Nanobody mutations against a PqqD family protein

The target is a PqqD family protein from Alphaproteobacteria, possibly a single domain of it: MIFPPETVFTRSPDPLTTEIDGDVVMMDLASSAYFNLDSIGAAIWARLETPTRFEDLCGELHARYDAPLDIIRRDVAALLADMLTHGLVRKEAT

The starting nanobody, numbered straight along its chain, is: QVQLQESGGGLVQPGGSLRLSCAASGTLVEYQDLGWYRQAPGKERELVASIMSSGLLEYAESVEGRFTISRDNVKNTLYLQMNSLKPEDTAMYYCRDFNTDSWGQGTQVTVSS

Modelled complex:
Amino acid sequence: MIFPPETVFTRSPDPLTTEIDGDVVMMDLASSAYFNLDSIGAAIWARLETPTRFEDLCGELHARYDAPLDIIRRDVAALLADMLTHGLVRKEAT
Amino acid sequence: QVQLQESGGGLVQPGGSLRLSCAASGTLVEYQDLGWYRQAPGKERELVASIMSSGLLEYAESVEGRFTISRDNVKNTLYLQMNSLKPEDTAMYYCRDFNTDSWGQGTQVTVSS
């Protein structure tokens, strides 16, 4: 599912995070589960240190990566949806 | 109809490595949420690792840093690379497709010296 372009995302403060060899490793304290993000996911995570609009996130990735914007939007939305489900990111109220 | 077939289990010494494979048919691993579970004798089946279609990975605390889940979309196969194996990793390992709730028949991993 694609988010509205103006949707604002930010990191959840709940997981403990660290970087290992360009990947982000996150631990959910409630479940003791570990989550990993690859280099593209790590780039998204880095940008979400500051509240970021979906359209701006996708645009910045499009400027950095040689992929069609439609593909970037689809893939970013899928990852954000999974991260929302696991409480790794939050949508901010508008 | 989704079918999953595990392979790659066996007997290995502590500190050893194994690579499990899960060949899928009737679905494309690229678009599925998939995982590896294990069940030791007398214990409940537990999640070891999962890979979402988005690429988000999850690992149980007991295997973090030692096991790596991955997939090959060309071969339509899910993998579990298991390094630094310990006796407590001894179990039957199962592949699961979360979207269809399909399971393989399992492959035995035994870590013993």

All structures and binding effects here come from computation, and none has been measured.

1. Leu57→Phe, in CDR2 of the starting nanobody, is predicted to be strongly deleterious. Leu57 forms a backbone hydrogen bond with the target's Asn36 and rests against that strand residue. With Phe, no reliable binding pose emerges. A rigid aromatic ring may fit poorly beside this small polar neighbor. The starting design remains the parent, the design that each candidate is built from and compared with.

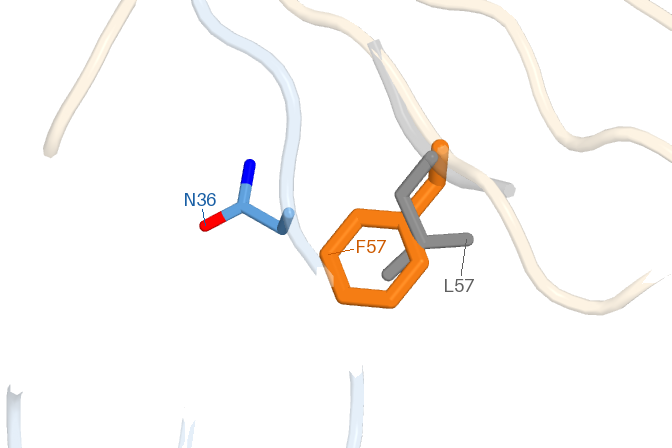
Leu57→Phe beside the target's Asn36, with the old side chain in gray, the new one in orange and target residues in blue. Here and below, any dashes link polar atoms that lie close in one sampled model; some don't hold up in repeat predictions, and the text doesn't count them.

2. Leu28→Thr, Met52→Ala and Tyr59→Trp together are predicted to be highly beneficial. Position 28, in CDR1, has no consistent target contact either way. In CDR2, Ala52 gives up most of the contact Met made with the target's Asp82. Trp59 keeps the backbone hydrogen bond to the target's Tyr34 and spreads across Val25, Tyr34, Phe35 and Asn36, where Tyr lay only against Asn36. The binder's Glu58 loses touch with the target's Ala33. A larger ring covering a mostly hydrophobic patch is a plausible source of the gain, but this candidate cannot separate the mutations. All three enter the new parent.

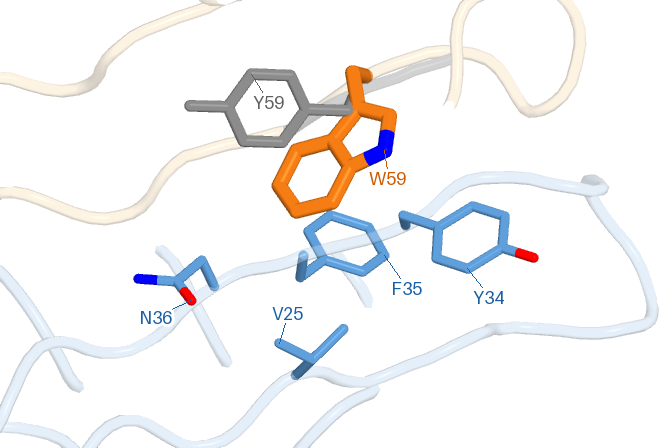
Tyr59→Trp with the target's Val25, Tyr34, Phe35 and Asn36.

3. Ser54→Asn is predicted to be very deleterious. Ser54, in CDR2, sits against Ala78 and Leu79 on a target helix and hydrogen-bonds to Asp82 of the same helix. The Asn candidate cannot be placed on the target with confidence. An amide can also donate hydrogen bonds, but it probably needs more room than this spot offers. Ser stays.

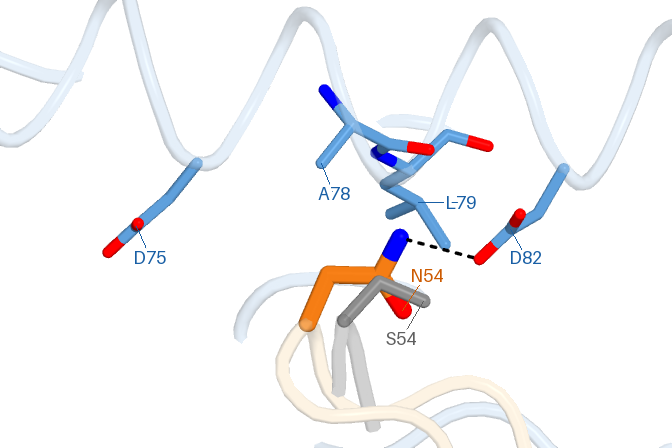
Ser54→Asn near the target's Asp75, Ala78, Leu79 and Asp82.

4. For Gly55→Glu, also in CDR2, the predicted effect is strongly deleterious. Gly only grazes the target's Asn36, and Glu adds little more than a brush with Asp38 in a target loop. Bringing two carboxylates together without a compensating bond is a likely cost, so the parent keeps Gly.

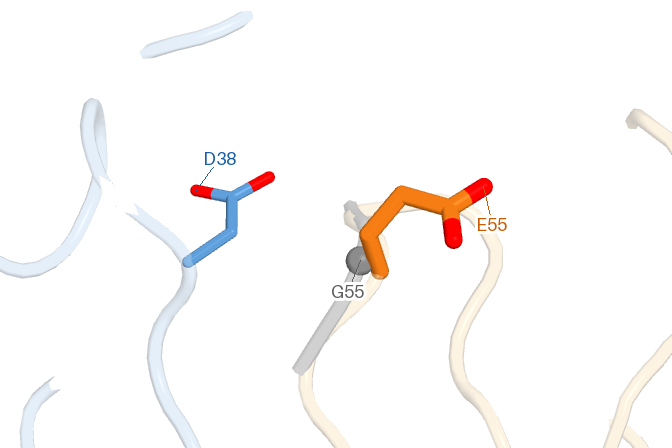
Gly55→Glu next to the target's Asp38.

5. The combination of Ser54→Thr, Leu57→Ile and Glu58→Ile is predicted to be markedly deleterious. Thr54 still meets the target's Ala78 and Leu79 but lacks the hydrogen bond to Asp82. Ile57 keeps the backbone bond to Asn36 while losing the packing against it. Ile58 touches Phe35, as Glu did, and also reaches His86. All three new side chains are β-branched and might crowd the CDR2 hairpin, though the blame cannot be divided here. None is kept.

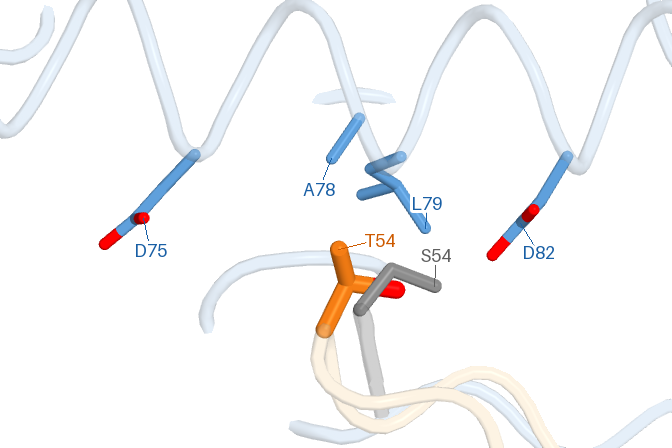
Ser54→Thr with the target's Asp75, Ala78, Leu79 and Asp82.

6. Leu57→Phe, now on the parent carrying Trp59, is again predicted to be strongly deleterious. Leu still bonds to and leans on the target's Asn36, while the Phe candidate has no dependable pose. The mutations from candidate 2 do not appear to make the ring any easier to accommodate, and Leu remains.

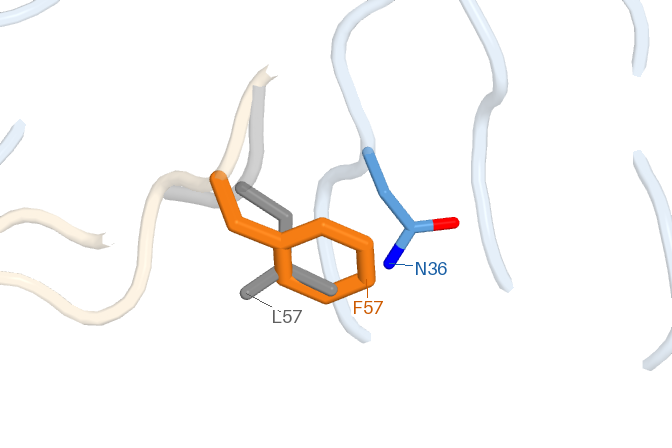
Leu57→Phe alongside the target's Asn36.

7. Ser54→Thr alone is predicted to be deleterious by a wide margin. Thr retains the contacts with the target's Ala78 and Leu79 and even the hydrogen bond to Asp82, so the contacts do not explain the result. As with Asn, extra bulk may be the problem. Ser is retained, and this mutation could by itself account for much of the drop in candidate 5.

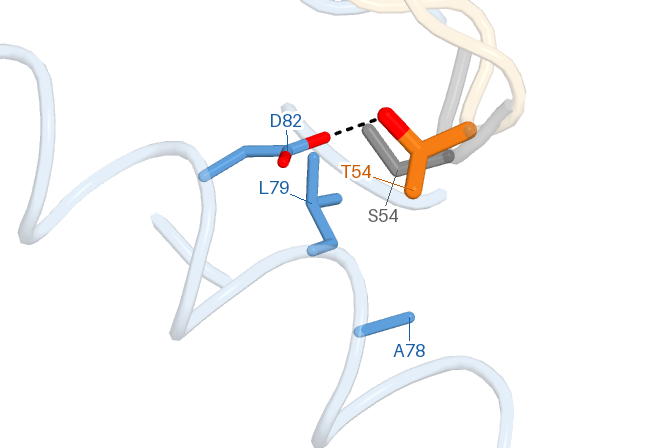
Ser54→Thr against the target's Ala78, Leu79 and Asp82.

8. Gly55→His is predicted to be beneficial. In place of glycine's faint contact with the target's Asn36, His makes a hydrogen bond to Asp38. An imidazole can donate to a carboxylate without bringing a negative charge, which would explain why it fares so differently from Glu. His55 joins the parent.

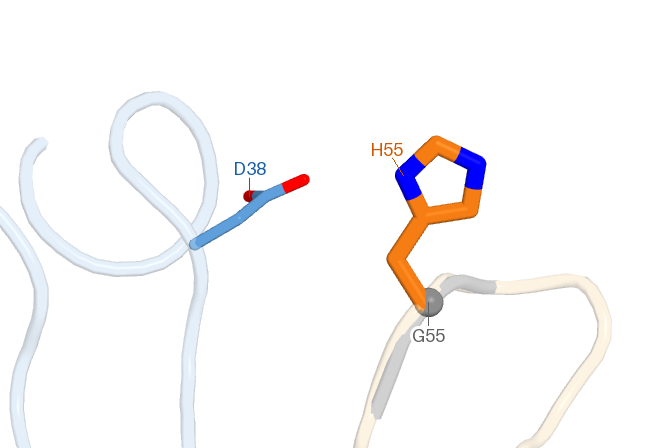
Gly55→His with the target's Asp38.

9. Ser54→Asp, Leu56→Thr and Glu58→Lys are jointly predicted to be highly deleterious. In the parent, Ser54 bonds to the target's Asp82, Leu56 lies against Phe35 and Asp82, and Glu58 also touches Phe35. The candidate yields no trustworthy complex. Asp54 would put an acid beside Asp82 and Thr56 would offer Phe35 less hydrophobic surface, but neither explanation is tested separately. The parent is unchanged.

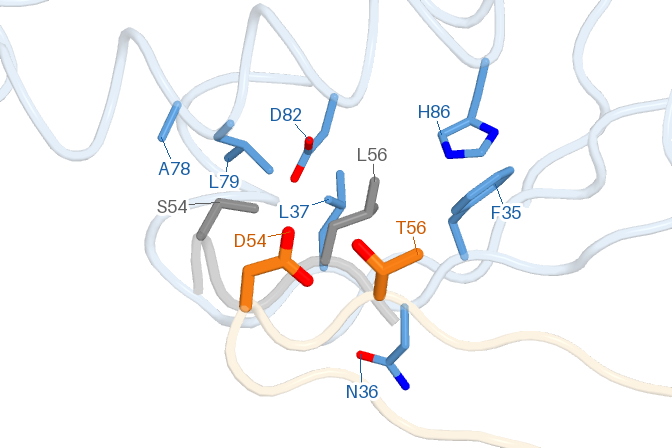
Leu56→Thr and Ser54→Asp among the target's Phe35, Asn36, Leu37, Ala78, Leu79, Asp82 and His86.

10. With His55→Ile, the prediction is a large deleterious effect. The Ile side chain cannot replace histidine's hydrogen bond to the target's Asp38, and the binding pose becomes uncertain. Gly managed without that bond, so a branched hydrophobic group may also suit this turn and its acidic neighbor poorly. His stays.

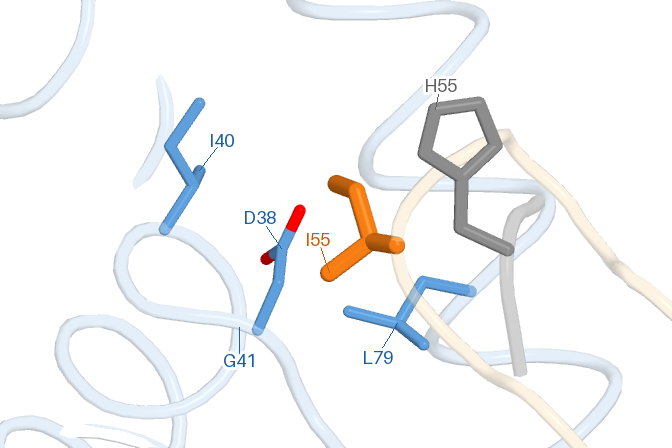
His55→Ile near the target's Asp38, Ile40, Gly41 and Leu79.

11. Trp59→Met is predicted to be deleterious. Met preserves the backbone hydrogen bond to the target's Tyr34 but loses the packing across Val25, Tyr34, Phe35 and Asn36. Nearby, the binder's Glu58 gains contact with the target's Ala33, and framework residue Glu61 loses a backbone bond to the target's Ser32. This suggests that the broad, flat indole supplies something a slim hydrophobic chain cannot. The parent keeps Trp.

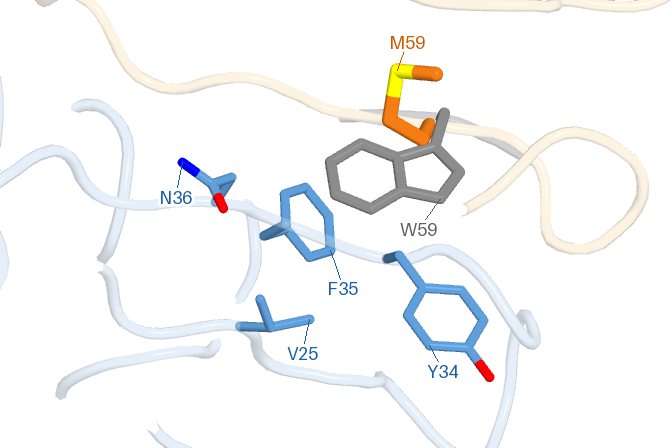
Trp59→Met over the target's Val25, Tyr34, Phe35 and Asn36.

12. Leu56→Tyr is predicted to be severely deleterious. Leu56 nestles between Phe35 on the target's strand and Asp82 on its helix, and with Tyr there is no convincing docked arrangement. The space between these two elements may be too tight for a long, rigid phenol. Leu is retained.

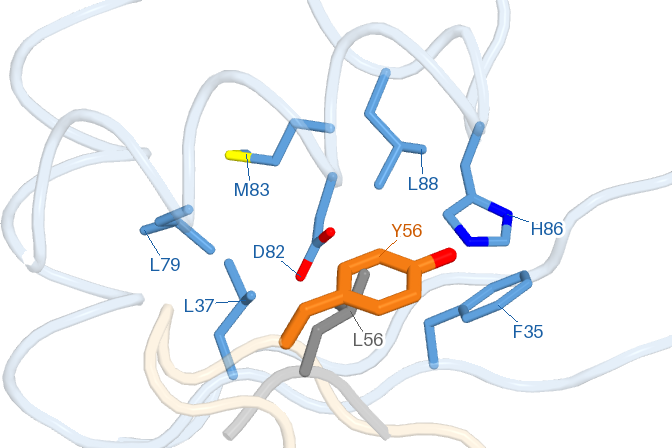
Leu56→Tyr amid the target's Phe35, Leu37, Leu79, Asp82, Met83, His86 and Leu88.

13. Taken together, His55→Asp, Leu57→Ala and Trp59→Tyr are predicted to be strongly deleterious. The candidate has no well-defined pose, so its contacts are unknown. It swaps the hydrogen-bond partner of the target's Asp38 for an acid, trims the side chain beside Asn36 and shrinks the ring covering Val25 and Tyr34. Any of these could contribute, and none is carried forward.

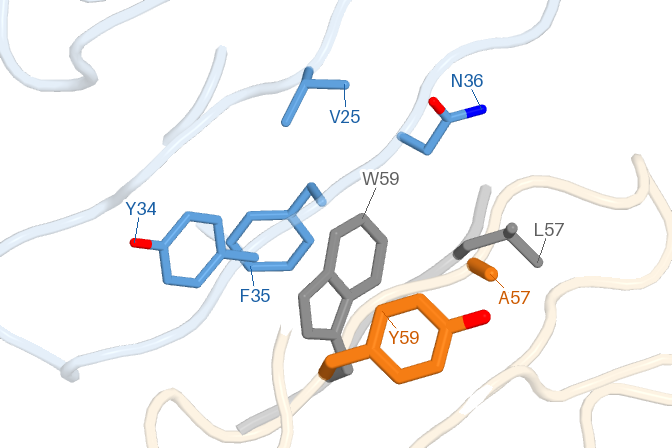
Trp59→Tyr and Leu57→Ala, overlaid on the parent's pose, with the target's Val25, Tyr34, Phe35 and Asn36.

14. For Ser54→Met, Leu56→Met and Leu57→His, the combined effect is predicted to be very deleterious. The parent's contacts from these positions to the target's helix, Phe35 and Asn36 give way to an unresolved binding mode. Met54 is a reasonable suspect, since it has no hydroxyl for Asp82 and is larger than either Asn or Thr, but the other two mutations may matter as well. The parent stands.

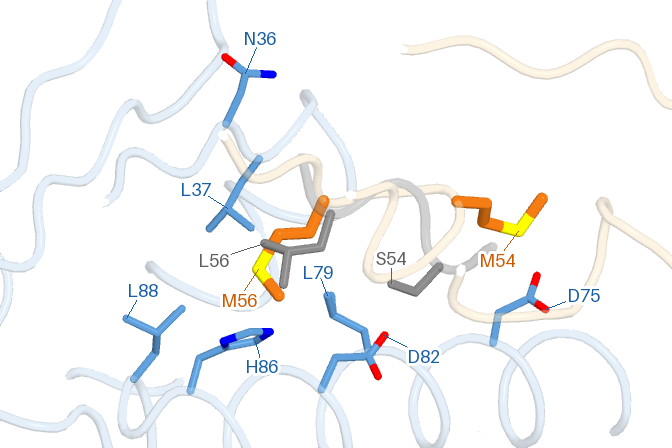
Leu56→Met and Ser54→Met with the target's Asn36, Leu37, Asp75, Leu79, Asp82, His86 and Leu88.

15. Leu57→Lys is predicted to be beneficial. Lys keeps the backbone hydrogen bond to the target's Asn36 and gives up leucine's packing against it. No new contact accounts for the gain. A flexible chain may turn toward solvent more easily than Leu or Phe, and its positive charge may suit a target surface bearing acids such as Asp38, although no salt bridge appears. This candidate becomes the parent.

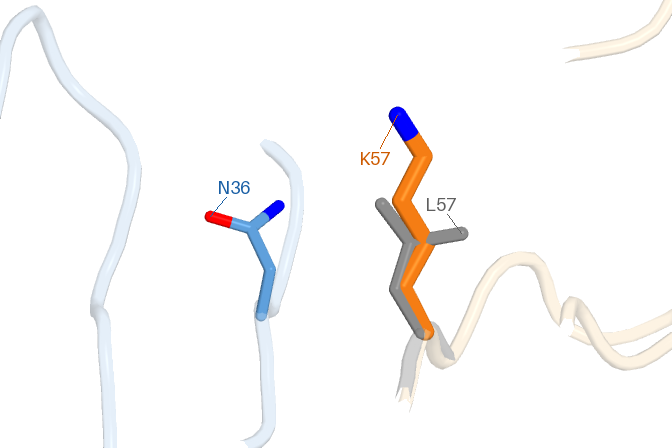
Leu57→Lys beside the target's Asn36.

16. Leu56→Lys is predicted to be highly deleterious. Leu56 contacts the target's Phe35 and Asp82, and although Lys could in principle pair with that acid, no credible pose results. The site is largely hydrophobic, so burying a charge there is probably costly. Together with the Tyr result, this points to a need for a compact nonpolar residue, and Leu stays.

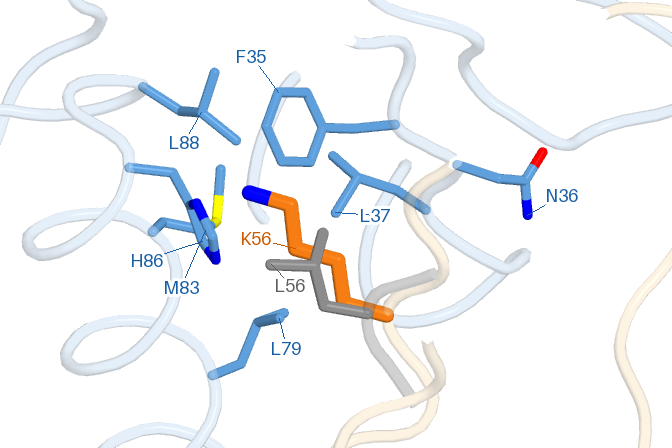
Leu56→Lys, overlaid on the parent's pose, among the target's Phe35, Asn36, Leu37, Leu79, Met83, His86 and Leu88.

17. Ser54→Arg, His55→Lys and Glu58→Gly are predicted to be strongly deleterious as a set. Arg54 abandons the target's Ala78, Leu79 and Asp82 and only skims Asp38. Lys55 replaces histidine's bond with a backbone hydrogen bond to Asp38 and lies against Asp38, Ile40 and Leu79. Gly58 retains only faint contact with Tyr34 and Phe35. Elsewhere, the binder's Asp33 bonds to the target's His86, its Ala52 meets Asp82 and its Leu56 reaches Leu37, while Trp59 comes off Val25. The interface seems to shift, and the new contacts apparently do not repay the lost ones. These mutations are dropped.

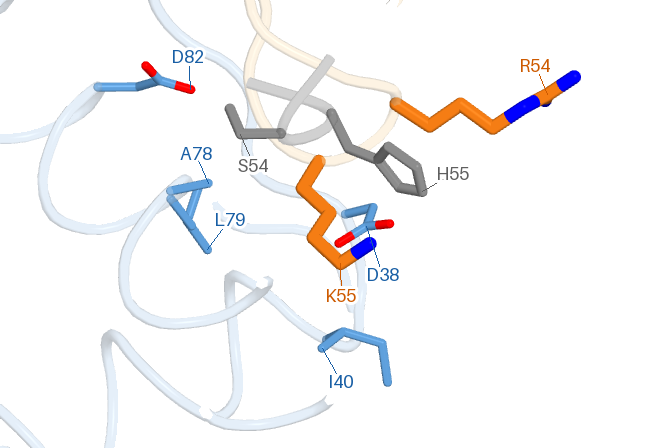
His55→Lys and Ser54→Arg with the target's Asp38, Ile40, Ala78, Leu79 and Asp82.

18. Glu58→Gln is predicted to be neutral. In this parent Glu58 touches both Ala33 and Phe35 of the target, whereas Gln keeps only Phe35. The two side chains have nearly the same shape, so the contact with Phe35 probably depends little on charge. With nothing gained, the parent keeps Glu.

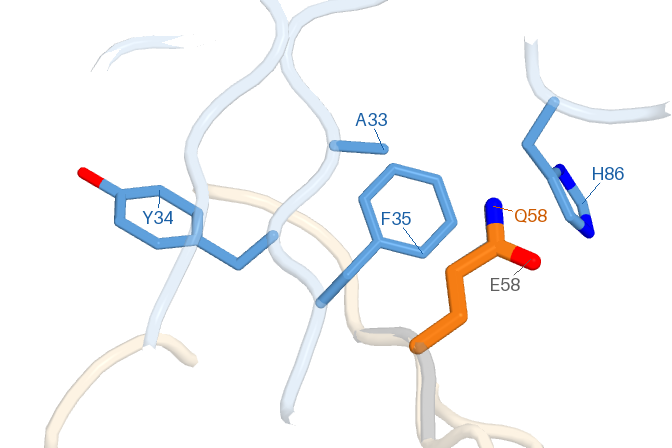
Glu58→Gln near the target's Ala33, Tyr34, Phe35 and His86.

19. Combining His55→Asn, Lys57→Ala and Trp59→Tyr is predicted to be deleterious to a large degree. No reliable complex is obtained. Asn may not reproduce histidine's bond to the target's Asp38, Ala removes the positive charge near Asn36, and Tyr offers the strand a smaller ring. Candidate 13 shares the last two substitutions and also lacks a clear pose, so an acid at 55 need not be the whole story there. The parent is kept.

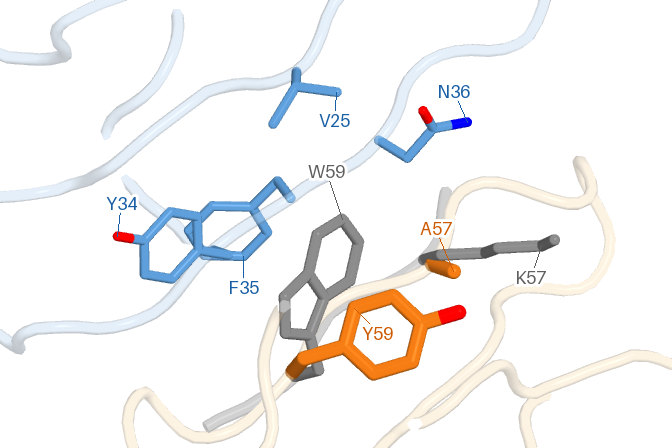
Trp59→Tyr and Lys57→Ala, overlaid on the parent's pose, beside the target's Val25, Tyr34, Phe35 and Asn36.

The best design overall is candidate 15, which carries Leu28→Thr, Met52→Ala, Gly55→His, Leu57→Lys and Tyr59→Trp. It is predicted to bind far better than the starting nanobody, with a confidently modelled interface: QVQLQESGGGLVQPGGSLRLSCAASGTTVEYQDLGWYRQAPGKERELVASIASSHLKEWAESVEGRFTISRDNVKNTLYLQMNSLKPEDTAMYYCRDFNTDSWGQGTQVTVSS

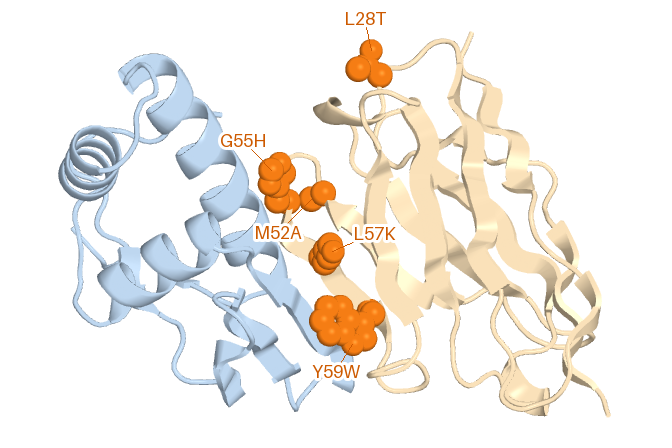
The whole final complex, with the target in pale blue, the nanobody in pale orange and the side chains that differ from the start as orange spheres.

For this target, the predictions favor a binder whose CDR2 pairs with an exposed strand, through backbone hydrogen bonds from positions 57 and 59 to the target's Asn36 and Tyr34. Framework residues extend that contact: Glu61 bonds to the target's Ser32, and both Glu61 and Glu64 lie against Tyr34.

The favored side chains are a small Ser at 54 to fit the target's helix and bond to Asp82, His at 55 to bond to Asp38, a compact hydrophobic Leu at 56 between Phe35 and Asp82, a flexible Lys at 57, and a broad Trp at 59 to cover Val25 and Tyr34 through Asn36. Position 58 accepts Glu or Gln against Phe35. Thr28 and Ala52 arrived with Trp59, so their own value is unknown. The binder's Asp33 remains close to the like-charged Asp82 of the target, a possible liability that is untested.

The predictions argue against anything larger than Ser at 54, even Thr; against Glu or Ile at 55; against Tyr or Lys at 56; against Phe at 57; and against trading the indole at 59 for a slimmer chain such as Met.